Designing a minibinder against a bacterial cytochrome c

A glycine, leaving a bare patch on the side of a helix, lies among the hydrophobic and acidic residues of this site on a bacterial cytochrome c. The binder is a helical protein of 73 residues. All structures and outcomes here are model predictions, untested by experiment.

The target sequence is: MQRLIPILALFLMTPVGLAQSAGRPAQDIRLIIPVSSAERNQVLAEMREFLHGLHNIQNALASKDMKGLAVTAKDMMPLMERMPPSLKERFPEAFSEMALAQSEAFRSLARIGESNGEVGAALEQTAEILTYCSGCHDTYRFEVRAPARTRK

The starting binder is: SAERAYRIFKAFVEIYREARKQGASDDRLNRLKNIIRSIFIIFLRKMRESGGSEESIRQAEEMRRELEEVLAD

Modelled complex:
């Protein structure tokens, strides 16, 4: 009976110590794109639209609905284009290249759908689209800050 | 296009190297490595679709060497 108590206490202490030592989160070193609160809200709304569209693409592929795939892919082509011009001017060059590559990739997906192409080809094209999504999300973040200059 | 994929690859290799210098977590570095590998695969597909110019073949060899360096880290 007495030999079991020390073992149990040892297990209980170890997890608590590790959790306490990790109390400060790792620094987020993603590259900052400065935005206003209104611009941040627009970006978040566009990201929700991308998620909705990717969900519809997956549903279309799962049901082999190539017409629905083409319609959805076309609707998603202009999403990054619709962002305000003043915000787009602040995009780093690599961010802009990814956004253009993503738009091109949605256009290619729409063509696969229009031509009643193979589901496997559409899946490969969707994987390319998601590569650009993941690349930007691992590299950049939007941070709200006040405009520094030229406010009139 | 293959040329845009090449430019994106080069940019992400630099992003990875900077993130490593700044002490990014192993999880973040591994995700960047996977993205760089994926962009290389995209480039190779686009190169095959366009017939594989001598310039794109040289670019593929350059990218392969850089990818090997990134993955060896």
């Amino acid at each position: 009976m007495q030999r079991l108590i020390p073992i149990l206490a040892l297990f209980l202490m170890t997890p608590v110590g590790l959790a306490q030592s990790a109390g400060r989160p790792a620094q987020d070193i993603r590259l900052i794109i400065p935005v206003s609160s209104a611009e941040r809200n627009q970006v978040l709304a566009e990201m929700r639209e991308f998620l909705h569209g990717l969900h519809n693409i997956q549903n279309a592929l799962a049901s082999k609905d190539m017409k629905g795939l083409a319609v959805t892919a076309k609707d998603m082509m202009p999403l990054m284009e619709r962002m305000p011009p003043s915000l787009k001017e602040r995009f780093p060059e690599a961010f802009s290249e990814m956004a253009l590559a993503q738009s091109e990739a949605f256009r290619s997906l729409a063509r696969i759908g229009e031509s009643n192409g193979e589901v496997g080809a559409a899946l490969e094209q969707t994987a390319e689209i998601l590569t650009y999504c993941s690349g930007c999300h691992d590299t950049y973040r939007f941070e709200v800050r006040a405009p520094a200059r030229t406010r009139k | 296009s293959a040329e845009r994929a090449y430019r994106i690859f080069k940019a992400f290799v630099e992003i990875y190297r900077e993130a490593r210098k700044q002490g990014a977590s192993d999880d973040r570095l591994n995700r960047l490595k996977n993205i760089i590998r994926s962009i290389f695969i995209i480039f190779l597909r686009k190169m095959r679709e366009s017939g594989g110019s001598e310039e794109s073949i040289r670019q593929a060899e350059e990218m392969r060497r850089e990818l090997e360096e990134v993955l060896a880290d």

That glycine is the target's G135. The binder's first helix lays I8, F12 and I15 across the target's M98, G135 and T139, while its R4 and R7 form salt bridges with the target's E97. The second helix runs along the target from D138 to E124, pairing basic side chains with acidic ones. A target loop carrying I29 meets the turn between these helices. Each variant is built on the best design so far, called the template, and compared with it.

Would swapping the template for a variant with A to I at position 19 and Q to K at position 22 improve predicted binding? No, it is a lateral change. Both binder residues, in the first helix, originally just graze the target's I29. The larger isoleucine packs against it, and the lysine brushes I29 and L31, but this extra contact with the loop brings no evident benefit.

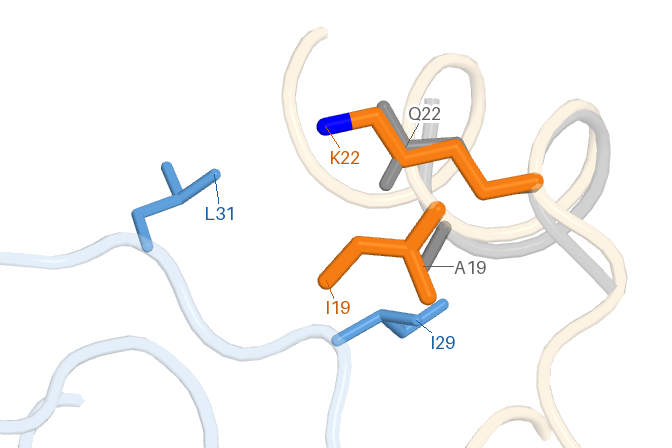
Binder mutations A to I at 19 and Q to K at 22 near target I29 and L31, with old side chains gray, new ones orange and target residues blue. Each close-up shows one of several predicted models, with close polar atoms joined by dashes; the description keeps to bonds found in a majority of the models.

How does a variant with E to R at position 18 bind compared with the template? It is predicted to bind about as well. This first-helix glutamate has no lasting contact with the target. Arginine reverses the charge and just reaches the target's L31, which offers no charge to pair with.

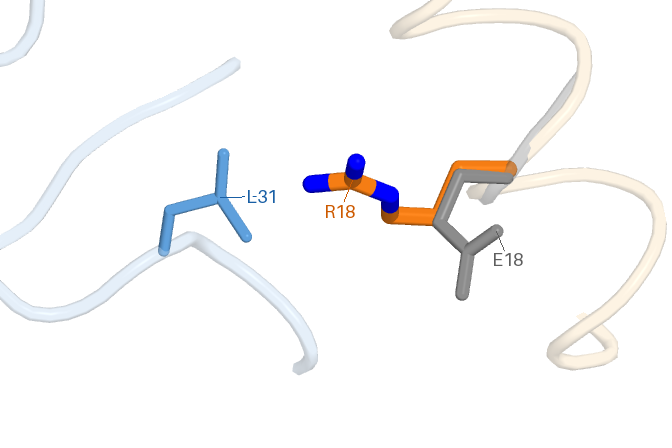
E to R at binder position 18, with target L31.

Which direction does predicted affinity move with A to I at position 19 alone? Nowhere; it stays put. Here the isoleucine only skims the target's I29, as alanine does, so the added hydrophobic bulk seems to go unused.

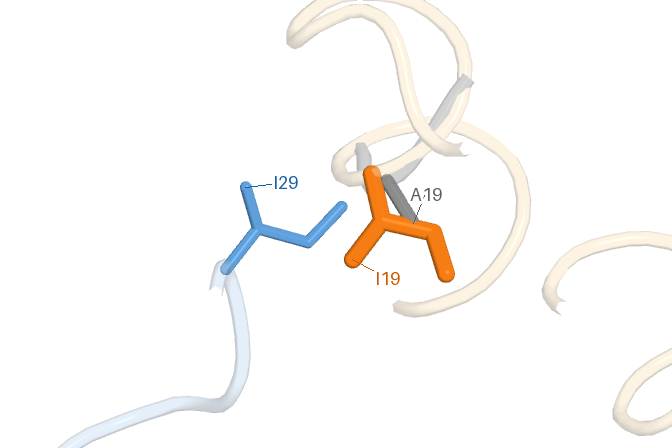
A to I at binder position 19, with target I29.

Would a variant with R to H at position 28 and K to H at position 46 improve on the template? Yes, it is a predicted improvement, and it becomes the template. The mutations lie toward opposite ends of the second helix. Like the arginine, the binder's H28 packs against the target's I29 and hydrogen bonds to the backbone of D138. At 46, a salt bridge to the target's E128 becomes a hydrogen bond. Histidine may hold these partners with less flexibility to lose, but neither mutation can be credited separately.

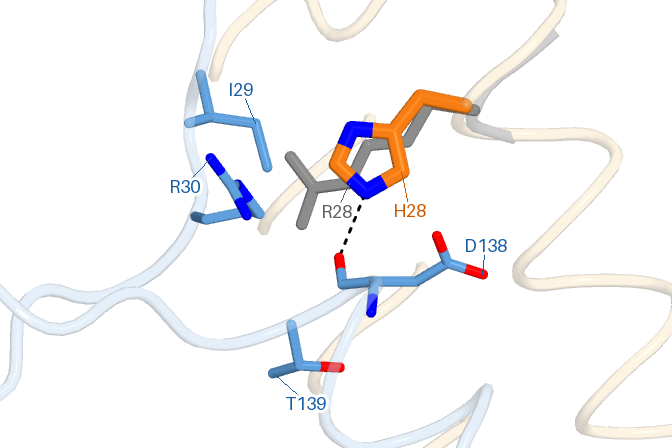
R to H at binder position 28, with target I29, R30, D138 and T139.

How does a variant with Q to M at position 22 and R to K at position 45 compare? Its modelled binding matches the template's. Methionine rests against the target's I29 as glutamine does. In the second helix, lysine keeps the arginine's salt bridge to the target's E128 and hydrogen bond to Q125, but loses E124. That suggests E124 is a dispensable partner.

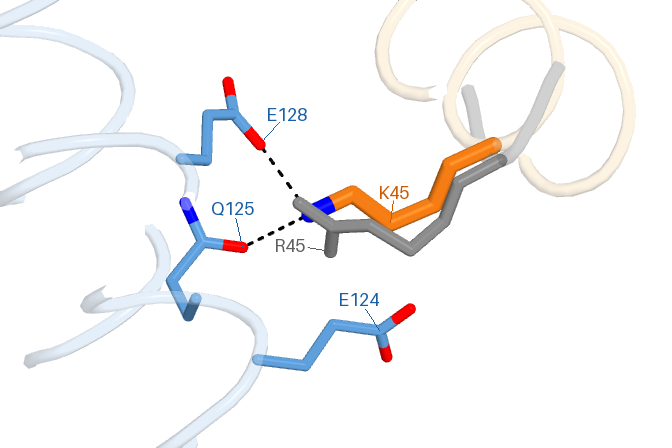
R to K at binder position 45, with target E124, Q125 and E128.

Where does predicted affinity go with R to K at position 7 and F to A at position 12? It holds steady. Lysine preserves the salt bridge to the target's E97, while alanine gives up the phenylalanine's packing on the target's M98 and G135. Losing so large a side chain might be expected to hurt, and the contacts do not explain why it is tolerated.

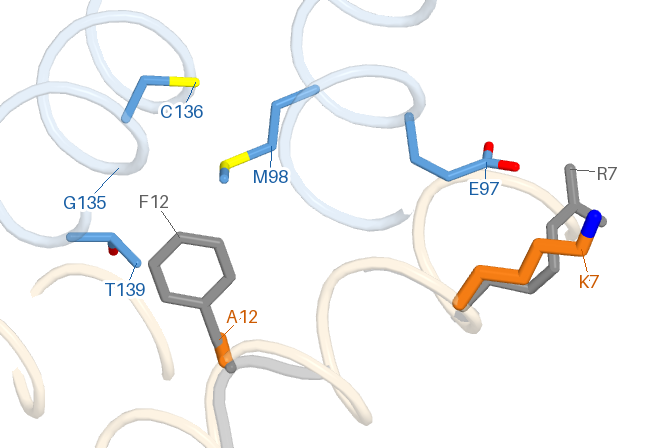
F to A at binder position 12 and R to K at 7, with target E97, M98, G135, C136 and T139.

Would a variant with H to V at position 28 and I to V at position 35 be a step up? No, it is a predicted setback, and the template stays. Valine at 28 loses both the packing on the target's I29 and the hydrogen bond to D138's backbone, a bond its side chain cannot make. The binder's R31 also loses its salt bridge to D138. Valine at 35, midway along the second helix, still packs on the target's S134 and G135. Position 28 is therefore the likelier cause, though the mutations are not separated.

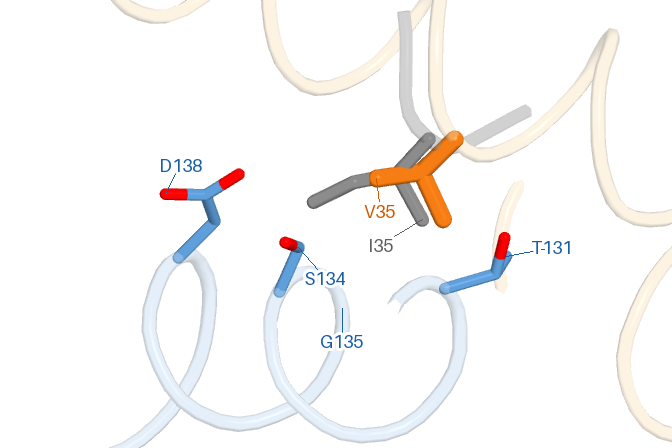
I to V at binder position 35, with target T131, S134, G135 and D138.

How does a variant with F to L at position 12 and I to T at position 35 bind? It is predicted to bind more tightly, and it takes over as the template. Leucine keeps the contact with the target's M98 but leaves G135. Threonine trades the isoleucine's packing on S134 and G135 for light contact with these and the target's T131 and D138. Elsewhere, the binder's I39 gains packing on the target's T131 and Y132, and its R4 on E97. Less bulk over the glycine may let the helices settle differently, though the gain belongs to the pair.

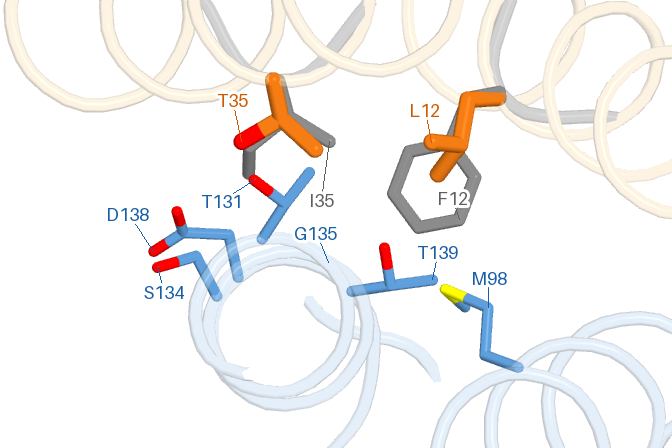
I to T at binder position 35 and F to L at 12, with the old binder laid onto the new pose and target M98, T131, S134, G135, D138 and T139 drawn.

Which way does predicted affinity move with R to Q at position 64 and L to E at position 71? Neither way. Both lie in the binder's third helix and make no stable target contact before or after, which probably explains why the shift toward negative charge goes unnoticed.

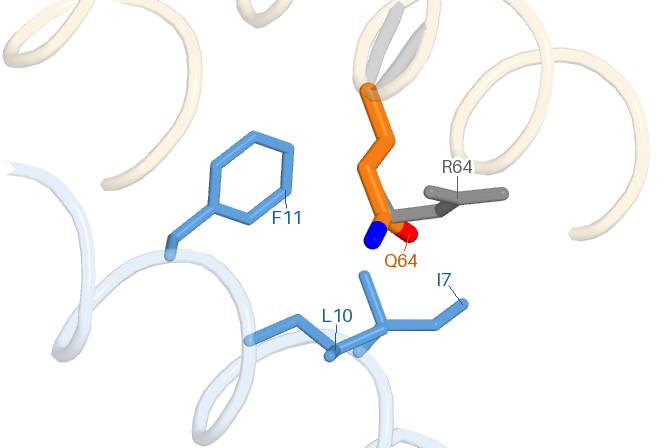
R to Q at binder position 64, with the old binder laid onto the new pose and target I7, L10 and F11 drawn.

Would Q to L at position 22 give a better binder? No, the prediction is a lateral move. Leucine is a natural chemical match for the target's I29, but glutamine already packs there, and a greasier side chain appears to add nothing.

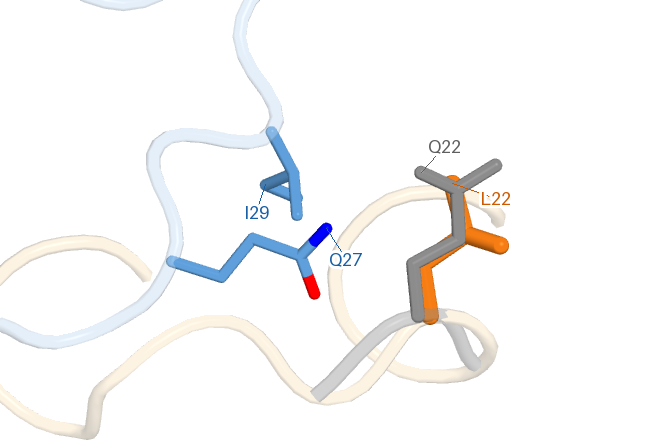
Q to L at binder position 22, with target Q27 and I29.

How does a variant with Q to E at position 22 and S to N at position 38 fare? It is expected to bind much as the template does. The charged glutamate has only a glancing contact with the target's I29, where glutamine packs. In the second helix, asparagine lies against the target's T131 as serine does, one small polar residue standing in for another.

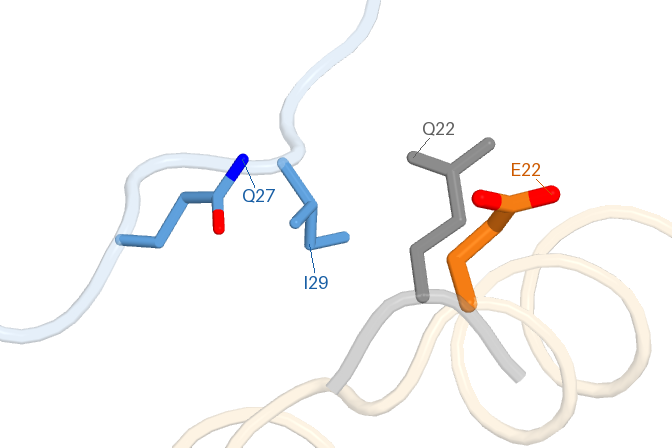
Q to E at binder position 22, with target Q27 and I29.

Which direction does predicted affinity take with A to Q at position 5? Upward, and this variant becomes the template. The alanine, early in the first helix, has no steady target contact. Glutamine is long enough to hydrogen bond to the target's Y132. Meanwhile the binder's S1 loses its backbone hydrogen bond to the target's E104, and its R4 stops packing on that residue. This single mutation earns the credit, probably because the new bond outweighs those losses.

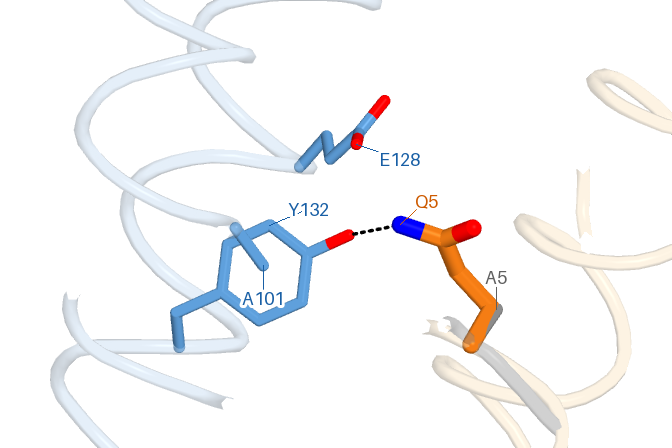
A to Q at binder position 5, with target A101, E128 and Y132.

Would Q to L at position 22 improve this new template? No, it is again a lateral change in predicted binding. Leucine keeps the packing on the target's I29, and its backbone now hydrogen bonds to the target's Q27. A bond to a possibly mobile stretch of the target may be worth little.

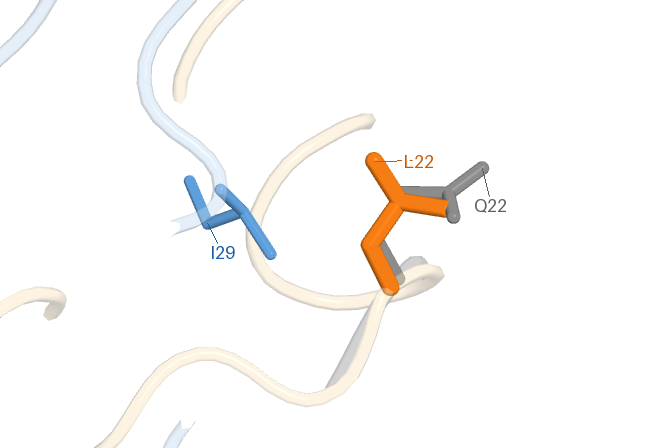
Q to L at binder position 22, with target I29.

How does a variant with E to R at position 18 and S to N at position 38 bind? In the model, it binds about as the template does. Arginine brushes the target's L31, which glutamate does not reach, while asparagine sits more loosely on the target's T131 than serine. Neither finds a new polar partner.

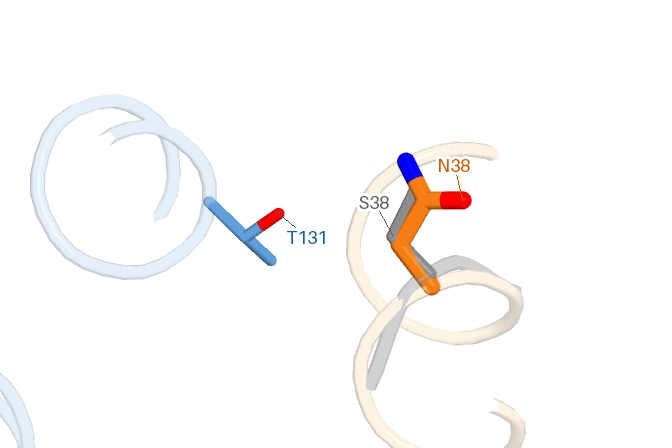
S to N at binder position 38, with target T131.

Where does predicted affinity go with S to N at position 38 alone? It stays level. Packing on the target's T131 again fades to a light touch, suggesting that little depends on this contact and that the preceding variant hides no trade-off between its mutations.

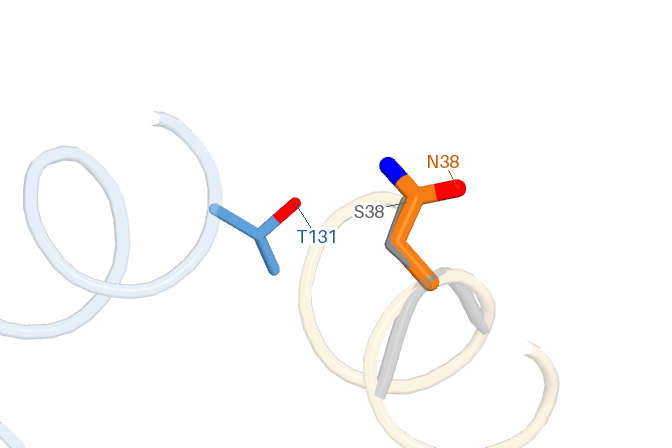
S to N alone at binder position 38, with target T131.

Would a variant with Q to L at position 22 and E to I at position 61 beat the template? No, they are predicted to be about even. This time leucine only grazes the target's I29, so its fit varies without affecting the outcome. Position 61, in the third helix, engages the target with neither side chain.

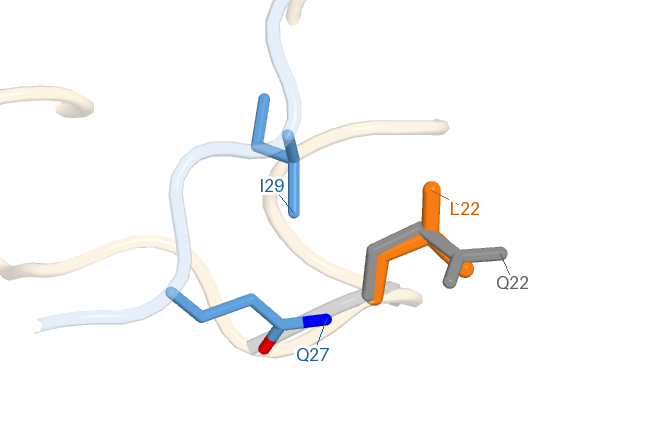
Q to L at binder position 22, with target Q27 and I29.

How does a variant with E to R at position 18 and I to K at position 41 compare? Its predicted binding is essentially unchanged. Arginine now packs on the target's L31, where glutamate makes no contact, yet this brings no clear gain. Position 41, in the second helix, finds no target partner as isoleucine or lysine, so its added positive charge seems idle.

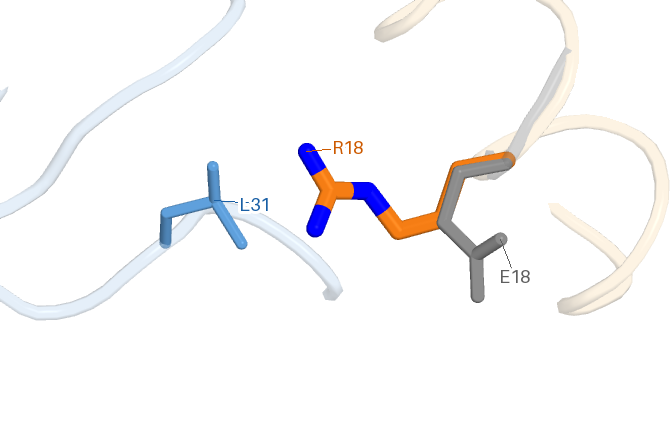
E to R at binder position 18, with target L31.

The best design is the template carrying Q5, L12, H28, T35 and H46. It is predicted to bind far better than the start, with a confidently modelled interface.

Its sequence is: SAERQYRIFKALVEIYREARKQGASDDHLNRLKNTIRSIFIIFLRHMRESGGSEESIRQAEEMRRELEEVLAD

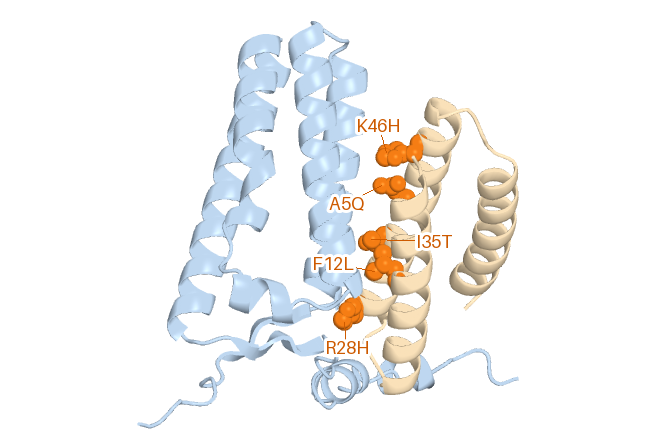
The whole final complex, with the target pale blue, the binder pale orange and side chains that differ from the start as orange spheres.

What does this target want from a binder? The predictions favor a hydrophobic middle with well-placed polar partners around it. The binder's I8 and L12 cover the target's M98, I15 covers T139, and I39 and I42 cover T131, with I8 and I39 also meeting Y132. Near the target's G135, the smaller pair of leucine at 12 and threonine at 35 is preferred to phenylalanine and isoleucine.

The clearest single preference is glutamine at binder position 5, reaching the target's Y132. Histidines at 28 and 46 are favored together, hydrogen bonding to the target's D138 backbone and E128. Basic residues at binder positions 4, 7, 31 and 45 meet the target's E97, E104, D138, E124 and E128, and lysine appears acceptable at 7 and 45.

The predictions argue against valines at 28 and 35 together, most likely because the binder loses its hold around the target's D138. They offer no reward for the changes tried at 18, 19 and 22 beside the target's loop, for asparagine at 38, or for mutations at 41 and in the third helix that never reach the target.